Side-chain substitutions in an antibody Fv against a Herbaspirillum DUF1488 protein

A leucine in one of the target's loops stood out at this site, with both antibody chains closing around it. The target was a DUF1488 family protein from Herbaspirillum, and the binder was an Fv with a heavy chain (HC) and a light chain (LC). All structures and binding outcomes here were computed, not measured.

Target sequence: MSKQFLLESPRDTGDDRVTFIIRNNGTMLPGFVTRAALISIGGLTSNNIVALYTEHRARIAEAVKKRMAQPGLVPYIALTLEDLQQALPLQAAQAE

Starting Fv: VH: EVTLKESGPALVKPTQTLTLTCTFSGFSLDSEESVVGWIRQPPGKALEWLANIFDDVFPVYNPSLKNRLTISKDTSKNQVVLTMTNMDPVDTATYYCARYASFTFAVWGQGTMVTVSS VL: DIQMTQSPSSLSASVGDRVTITCLASEDIGNNLAWYQQKPGKAPKLLIYATSYKVSGVPSRFSGSGSGTDYTLTISSLQPEDFATYYCQQSFQEPWTFGGGTKVEIK

The two are predicted to dock like this:
């Protein structure tokens, strides 16, 4: 059975962040990214932070992959602005 | 420092529903991001994972028991509740709650022994 | 479900001995393997995650190794406080499954 890396179930929990579930080969770990971090990396000027999350989903996924590659025992992945800044997508979307 | 403690009945009759409560403390962040799981151990036997609760809306169950289990989270009380229906003597075990971290169970409660007997 | 087969089921050794416990997965689990120590009447304690990474505070005499389907916990110099039952757990996919345990007795 094929397994893959996926971020699912993004939700605005009302605490100035988007929470999501990290699925990696049938394992799950919670994660979140703050409204402040999402606004700071740009995109839509929207009160809907799940839409901001969706716009940057590839970058968020790359940041999560980098954090999960680090050794450590963590209950969840809390993405920082620095994590997002270091996870630059290789696509033209970054050019503008 | 994270601590967990299980509470519930020590004795349950066959067919009854078991309700166990895990009370936790020491989470410096919002407990909604913490994943709590339940694991049981029959006397002298191996551990068996039962369920995890991711957030307060995303339960995951051992498929062999999913029709008998319900897990929920009450963040206002720092509690996770497990119910297991239609108890049978084979369900006699010590029941543990544990905090999930990096796909393992990093911090465990002391466990509570549940005996299923008429 | 991934079946975890642990061997031996029990062993007896002297203080100072090198002890090796083996865990075999029914399929490749990609180094997603944890080890727990459980003393009588106590909850399990996580020792090692991801095959070889020790939890903070775990003595240096404990080490984990392996890949694919074959994994090993080694205690390089057995101490009296290491009397316990040891369990492996695959952390690759749900349902999380555990080995049958290895009881270590010290003479």

Numbering is sequential along each chain, with no antibody scheme applied. That leucine, target Leu73, initially touched HC Ala101, HC Ser102, LC Leu46 and LC Tyr49. Nearby, the HC loops covered a target strand at Met28, Leu29 and Pro30. Each round tested one substitution on the best design so far, the incumbent.

In round 1, LC Tyr49 to Val appeared to compromise predicted binding. The framework tyrosine had rested against target Gly72 and Leu73 and hydrogen-bonded to the Gly72 backbone. The variant could not be placed reliably on the target, so it is only an inference that valine was too short to cover this loop. Tyr49 stayed.

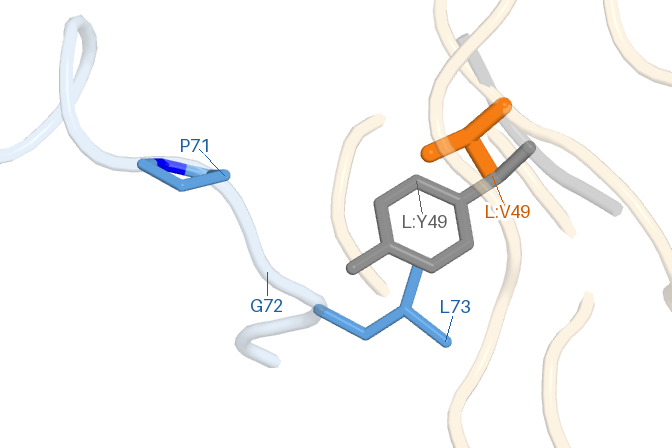
LC Tyr49 to Val, with the old side chain in gray, the new one in orange, and target Pro71, Gly72 and Leu73 in blue. Here and below, any dashes link polar atoms that lie close in one sampled model; the description keeps to bonds found in a majority of the models.

After HC Val57 to Leu in round 2, the predicted affinity was about the same. This CDR-H2 valine had touched target Arg11, while leucine found no lasting partner. That contact probably contributed little, and the incumbent was unchanged.

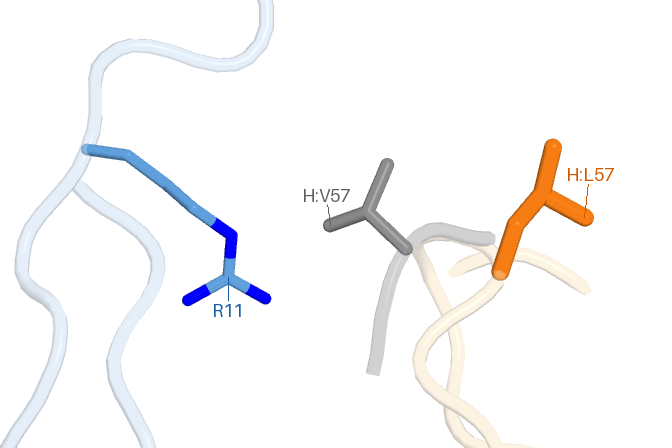
HC Val57 to Leu, shown with target Arg11.

Round 3's HC Glu33 to Ile was predicted to leave the Fv better able to bind. In CDR-H1, glutamate had formed a salt bridge with target Arg17 while lying against target Phe32 and Tyr76. Isoleucine gave up the bridge, kept both aromatic neighbours and added target Pro30. A hydrocarbon side chain likely suited this nonpolar patch better than a carboxylate, which is costly to take out of water. This variant became the incumbent.

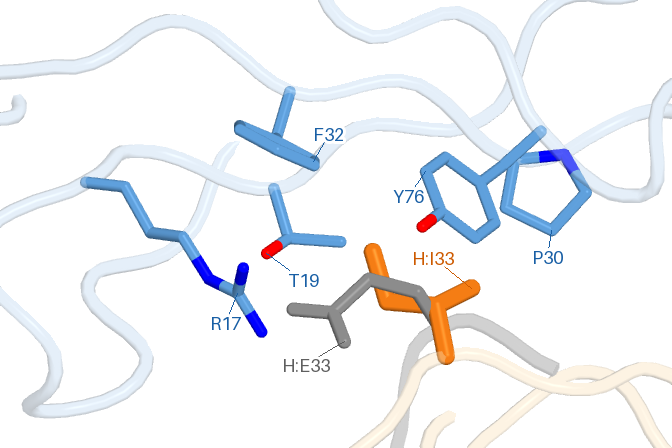
HC Glu33 to Ile among target Arg17, Thr19, Pro30, Phe32 and Tyr76.

In round 4, HC Ser102 to Asn appeared to weaken modelled binding. Both residues, in CDR-H3, touched target Leu73 and hydrogen-bonded to the backbone of target Gly72 and Val74, including a main-chain bond to Val74. The contacts therefore did not explain the loss, though the larger amide may have fitted less comfortably. Serine was retained.

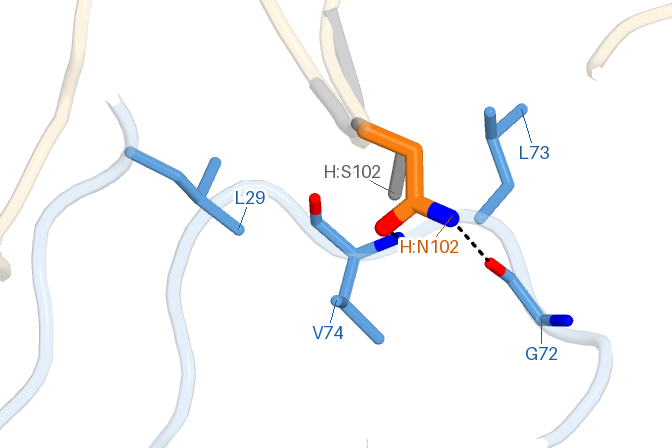
HC Ser102 to Asn beside target Leu29, Gly72, Leu73 and Val74.

After HC Thr104 to Asp in round 5, the computed affinity was much lower. The CDR-H3 threonine had only grazed target Leu73, and the variant gave no trustworthy bound structure. A negative charge near that leucine may have been unwelcome, but there were no reliable contacts to check this against. The incumbent stood.

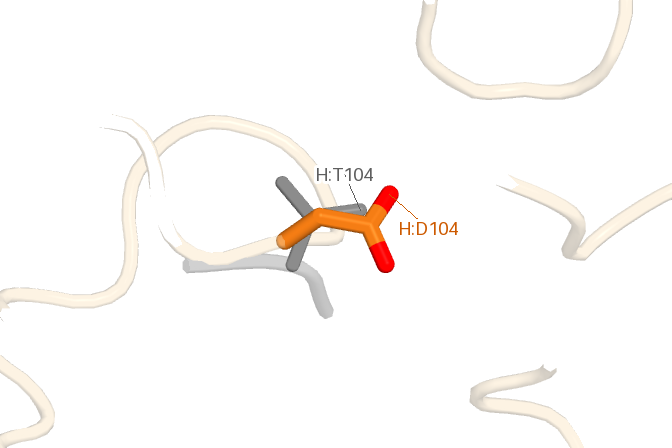
HC Thr104 to Asp, with the old binder laid onto the new pose and no target residue close enough to draw.

The HC Glu32 to Phe variant of round 6 was expected to bind the target better. This CDR-H1 glutamate had made no consistent contact, whereas the ring lay against target Thr13 and Thr19, plausibly burying their nonpolar surfaces. Elsewhere, HC Phe54 picked up target Leu29, while LC Tyr49 lost its hydrogen bond to target Gly72 and LC Phe92 left target Asn25. HC Phe32 joined Ile33 in the incumbent.

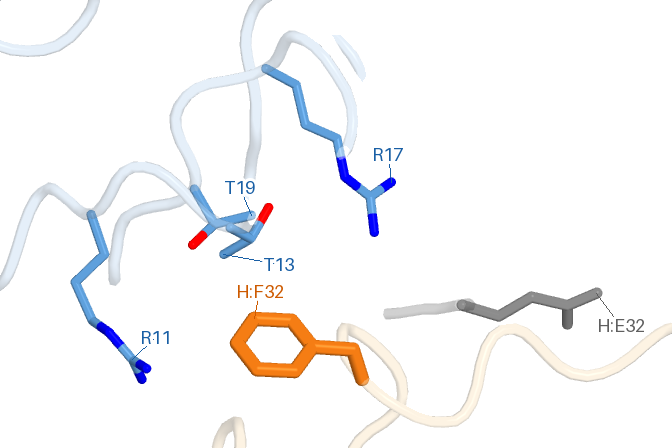
HC Glu32 to Phe, with the old binder laid onto the new pose, near target Arg11, Thr13, Arg17 and Thr19.

In round 7, LC Tyr49 to Lys appeared to compromise predicted binding severely. Tyrosine had still covered target Gly72 and Leu73, but the lysine variant's placement was too uncertain to interpret. Lysine has the reach that valine lacks, so its charge beside a nonpolar loop was the likelier problem. It was discarded.

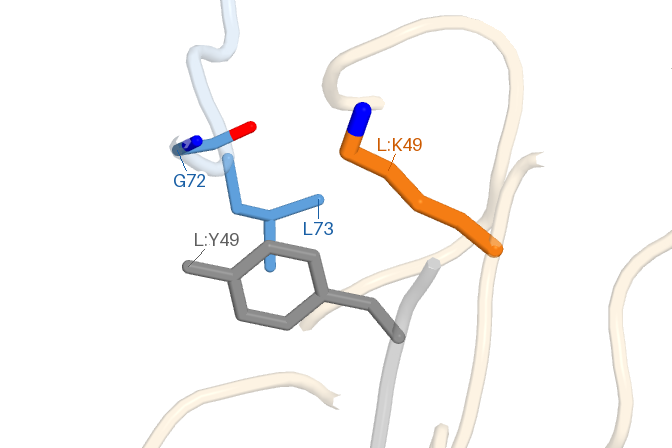
LC Tyr49 to Lys, shown with target Gly72 and Leu73.

After LC Gln93 to Tyr in round 8, the modelled affinity was essentially unchanged. Either residue at this CDR-L3 position touched target Gly26, and neighbouring LC Phe92 regained target Asn25. The ring found no new partner of its own, and the incumbent kept glutamine.

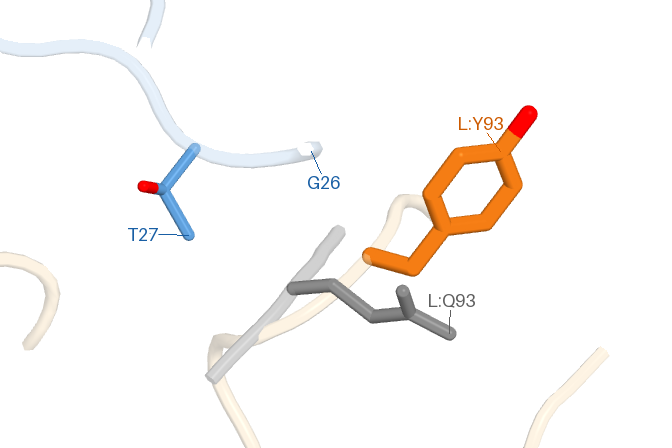
LC Gln93 to Tyr beside target Gly26 and Thr27.

Round 9's LC Trp96 to Arg was predicted to make the Fv a stronger binder. Both side chains sat against target Thr27 from CDR-L3, so the differences lay elsewhere. HC Asp56 met target Arg11, HC Phe103 reached target Asn24, and LC Tyr49 recovered its bond to the target Gly72 backbone. In exchange, HC Phe32 left target Thr13, HC Phe54 left target Leu29, and HC Asp55 lost its salt bridge with target Arg11. A flexible polar residue may have let the chains settle better, although these trades gave no clear explanation. Arg96 was carried forward.

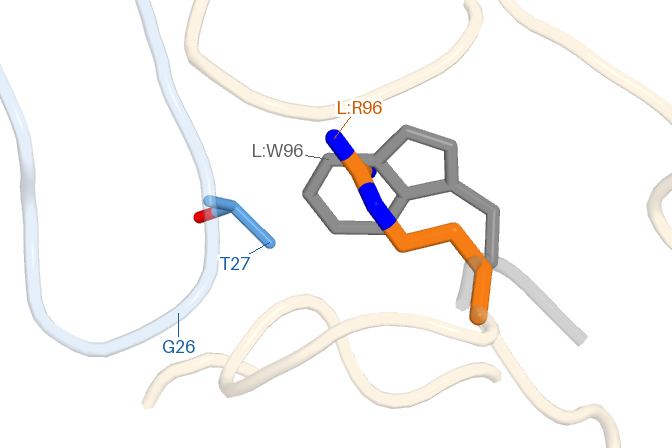
LC Trp96 to Arg beside target Gly26 and Thr27.

In round 10, HC Phe54 to Val appeared to reduce computed binding. The CDR-H2 ring had spanned target Met28 and Pro30, but valine reached only Met28. HC Tyr100 also lost both its packing and its hydrogen bond at that methionine, suggesting that the ring helped seat the strand. The HC Asp55 salt bridge returned and LC Glu94 touched target Thr27, apparently without compensating. Phe54 stayed.

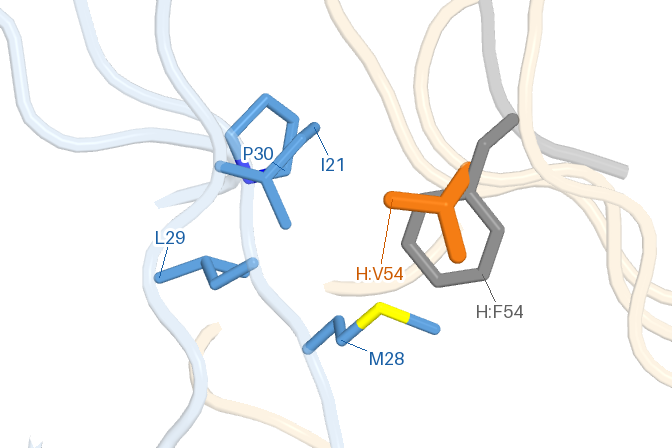
HC Phe54 to Val among target Ile21, Met28, Leu29 and Pro30.

After LC Ile29 to Asn in round 11, the expected affinity was about the same. Neither residue engaged the target steadily from CDR-L1. Target Arg11 switched from HC Asp56 to a salt bridge with HC Asp55, and HC Phe58 met target Ile21, with no evident net benefit. The incumbent remained.

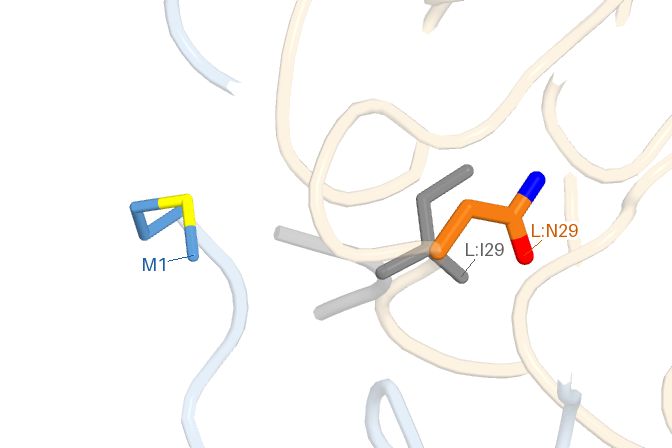
LC Ile29 to Asn, shown with target Met1.

The LC Val55 to Met variant of round 12 was predicted to be less able to bind. Both residues touched target Leu73 from CDR-L2, but the backbone hydrogen bond from LC Ser91 to target Thr27 disappeared. HC Phe32 and Ile33 gained target Thr13 and Thr19, respectively, and target Arg11 again switched to HC Asp55. The longer side chain perhaps nudged the LC out of position. Valine was kept.

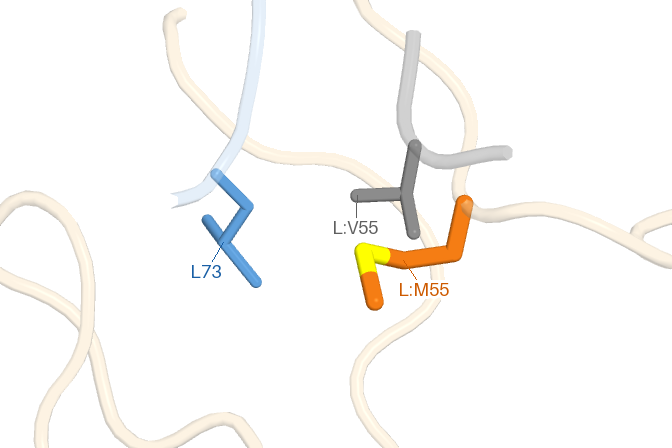
LC Val55 to Met beside target Leu73.

In round 13, HC Thr104 to Asp appeared to damage predicted binding badly, as it had on the earlier incumbent. Threonine's faint contact with target Leu73 gave way to no stable contact, and LC Tyr49 lost a hydrogen bond to the Leu73 backbone. This suggested that aspartate disturbed the leucine's surroundings, perhaps through its charge or the shape of CDR-H3. Threonine stayed.

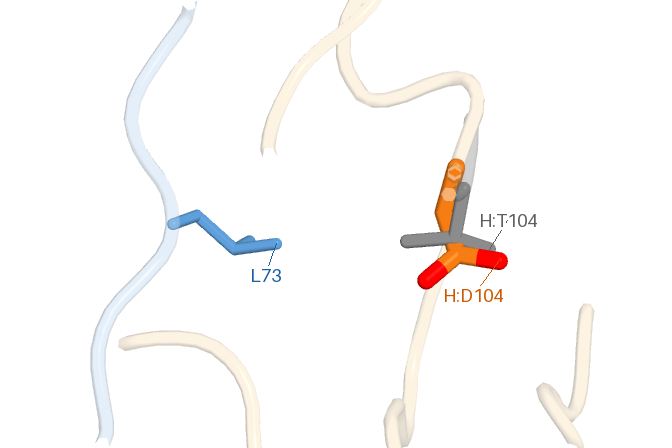
HC Thr104 to Asp, shown with target Leu73.

After LC Tyr49 to Met in round 14, the computed affinity was roughly unchanged. Methionine kept the packing against target Gly72 and Leu73 without tyrosine's hydrogen bonds to their backbone. Meanwhile, HC Phe32 reached target Thr13, HC Phe58 reached target Ile21, and target Arg11 moved to HC Asp55. Taken with valine and lysine, this implied that uncharged bulk with enough reach mattered more than the hydroxyl. The incumbent kept tyrosine.

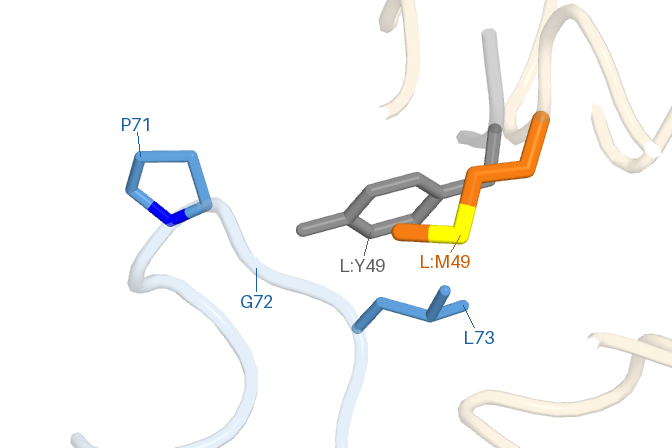
LC Tyr49 to Met beside target Pro71, Gly72 and Leu73.

Round 15's HC Tyr100 to Ala was predicted to leave the Fv far less able to bind. The CDR-H3 tyrosine had covered target Met28 and Leu29 and hydrogen-bonded to the Met28 backbone, whereas alanine merely brushed target Pro75. HC Asp56 also left target Arg11. New contacts from HC Phe103 to target Phe5 and from LC Glu94 to target Thr27 seemed a poor replacement for that hold on the strand. Tyr100 was retained.

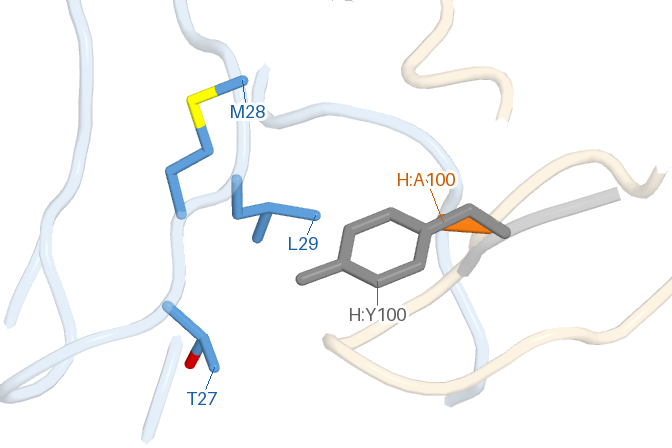
HC Tyr100 to Ala beside target Thr27, Met28 and Leu29.

The best design overall was the incumbent from round 9, carrying HC Glu32 to Phe, HC Glu33 to Ile and LC Trp96 to Arg. It was predicted to bind far better than the start, and its interface was modelled with confidence.

Final Fv: VH: EVTLKESGPALVKPTQTLTLTCTFSGFSLDSFISVVGWIRQPPGKALEWLANIFDDVFPVYNPSLKNRLTISKDTSKNQVVLTMTNMDPVDTATYYCARYASFTFAVWGQGTMVTVSS VL: DIQMTQSPSSLSASVGDRVTITCLASEDIGNNLAWYQQKPGKAPKLLIYATSYKVSGVPSRFSGSGSGTDYTLTISSLQPEDFATYYCQQSFQEPRTFGGGTKVEIK

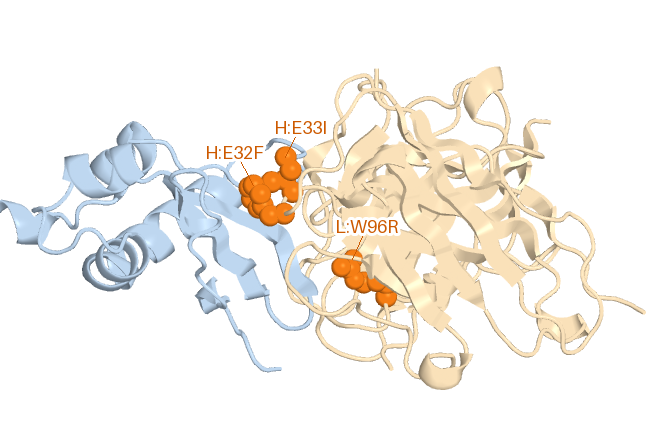
The whole final complex, with the target in pale blue, the binder in pale orange and the side chains that differ from the start as orange spheres.

Overall, the predictions favored large aromatics at HC 54 and HC 100 over the target strand from Met28 to Pro30, with HC Phe103 alongside, though that residue was never varied. In CDR-H1 they preferred nonpolar residues to glutamate: phenylalanine at HC 32 against target Arg17 and Thr19, and isoleucine at HC 33 against target Tyr76. At LC 96, beside target Thr27, they preferred arginine to tryptophan.

Around target Leu73, the predictions favored a close, uncharged fit, with serine at HC 102 bonding to the loop's backbone, threonine at HC 104, valine at LC 55, and tyrosine or methionine at LC 49. HC 57, LC 29 and LC 93 each tolerated the one alternative tried. The changes to avoid, by these predictions, were trimming the aromatics at HC 54, HC 100 or LC 49 to small residues, enlarging HC 102 or LC 55, and placing aspartate at HC 104 or lysine at LC 49.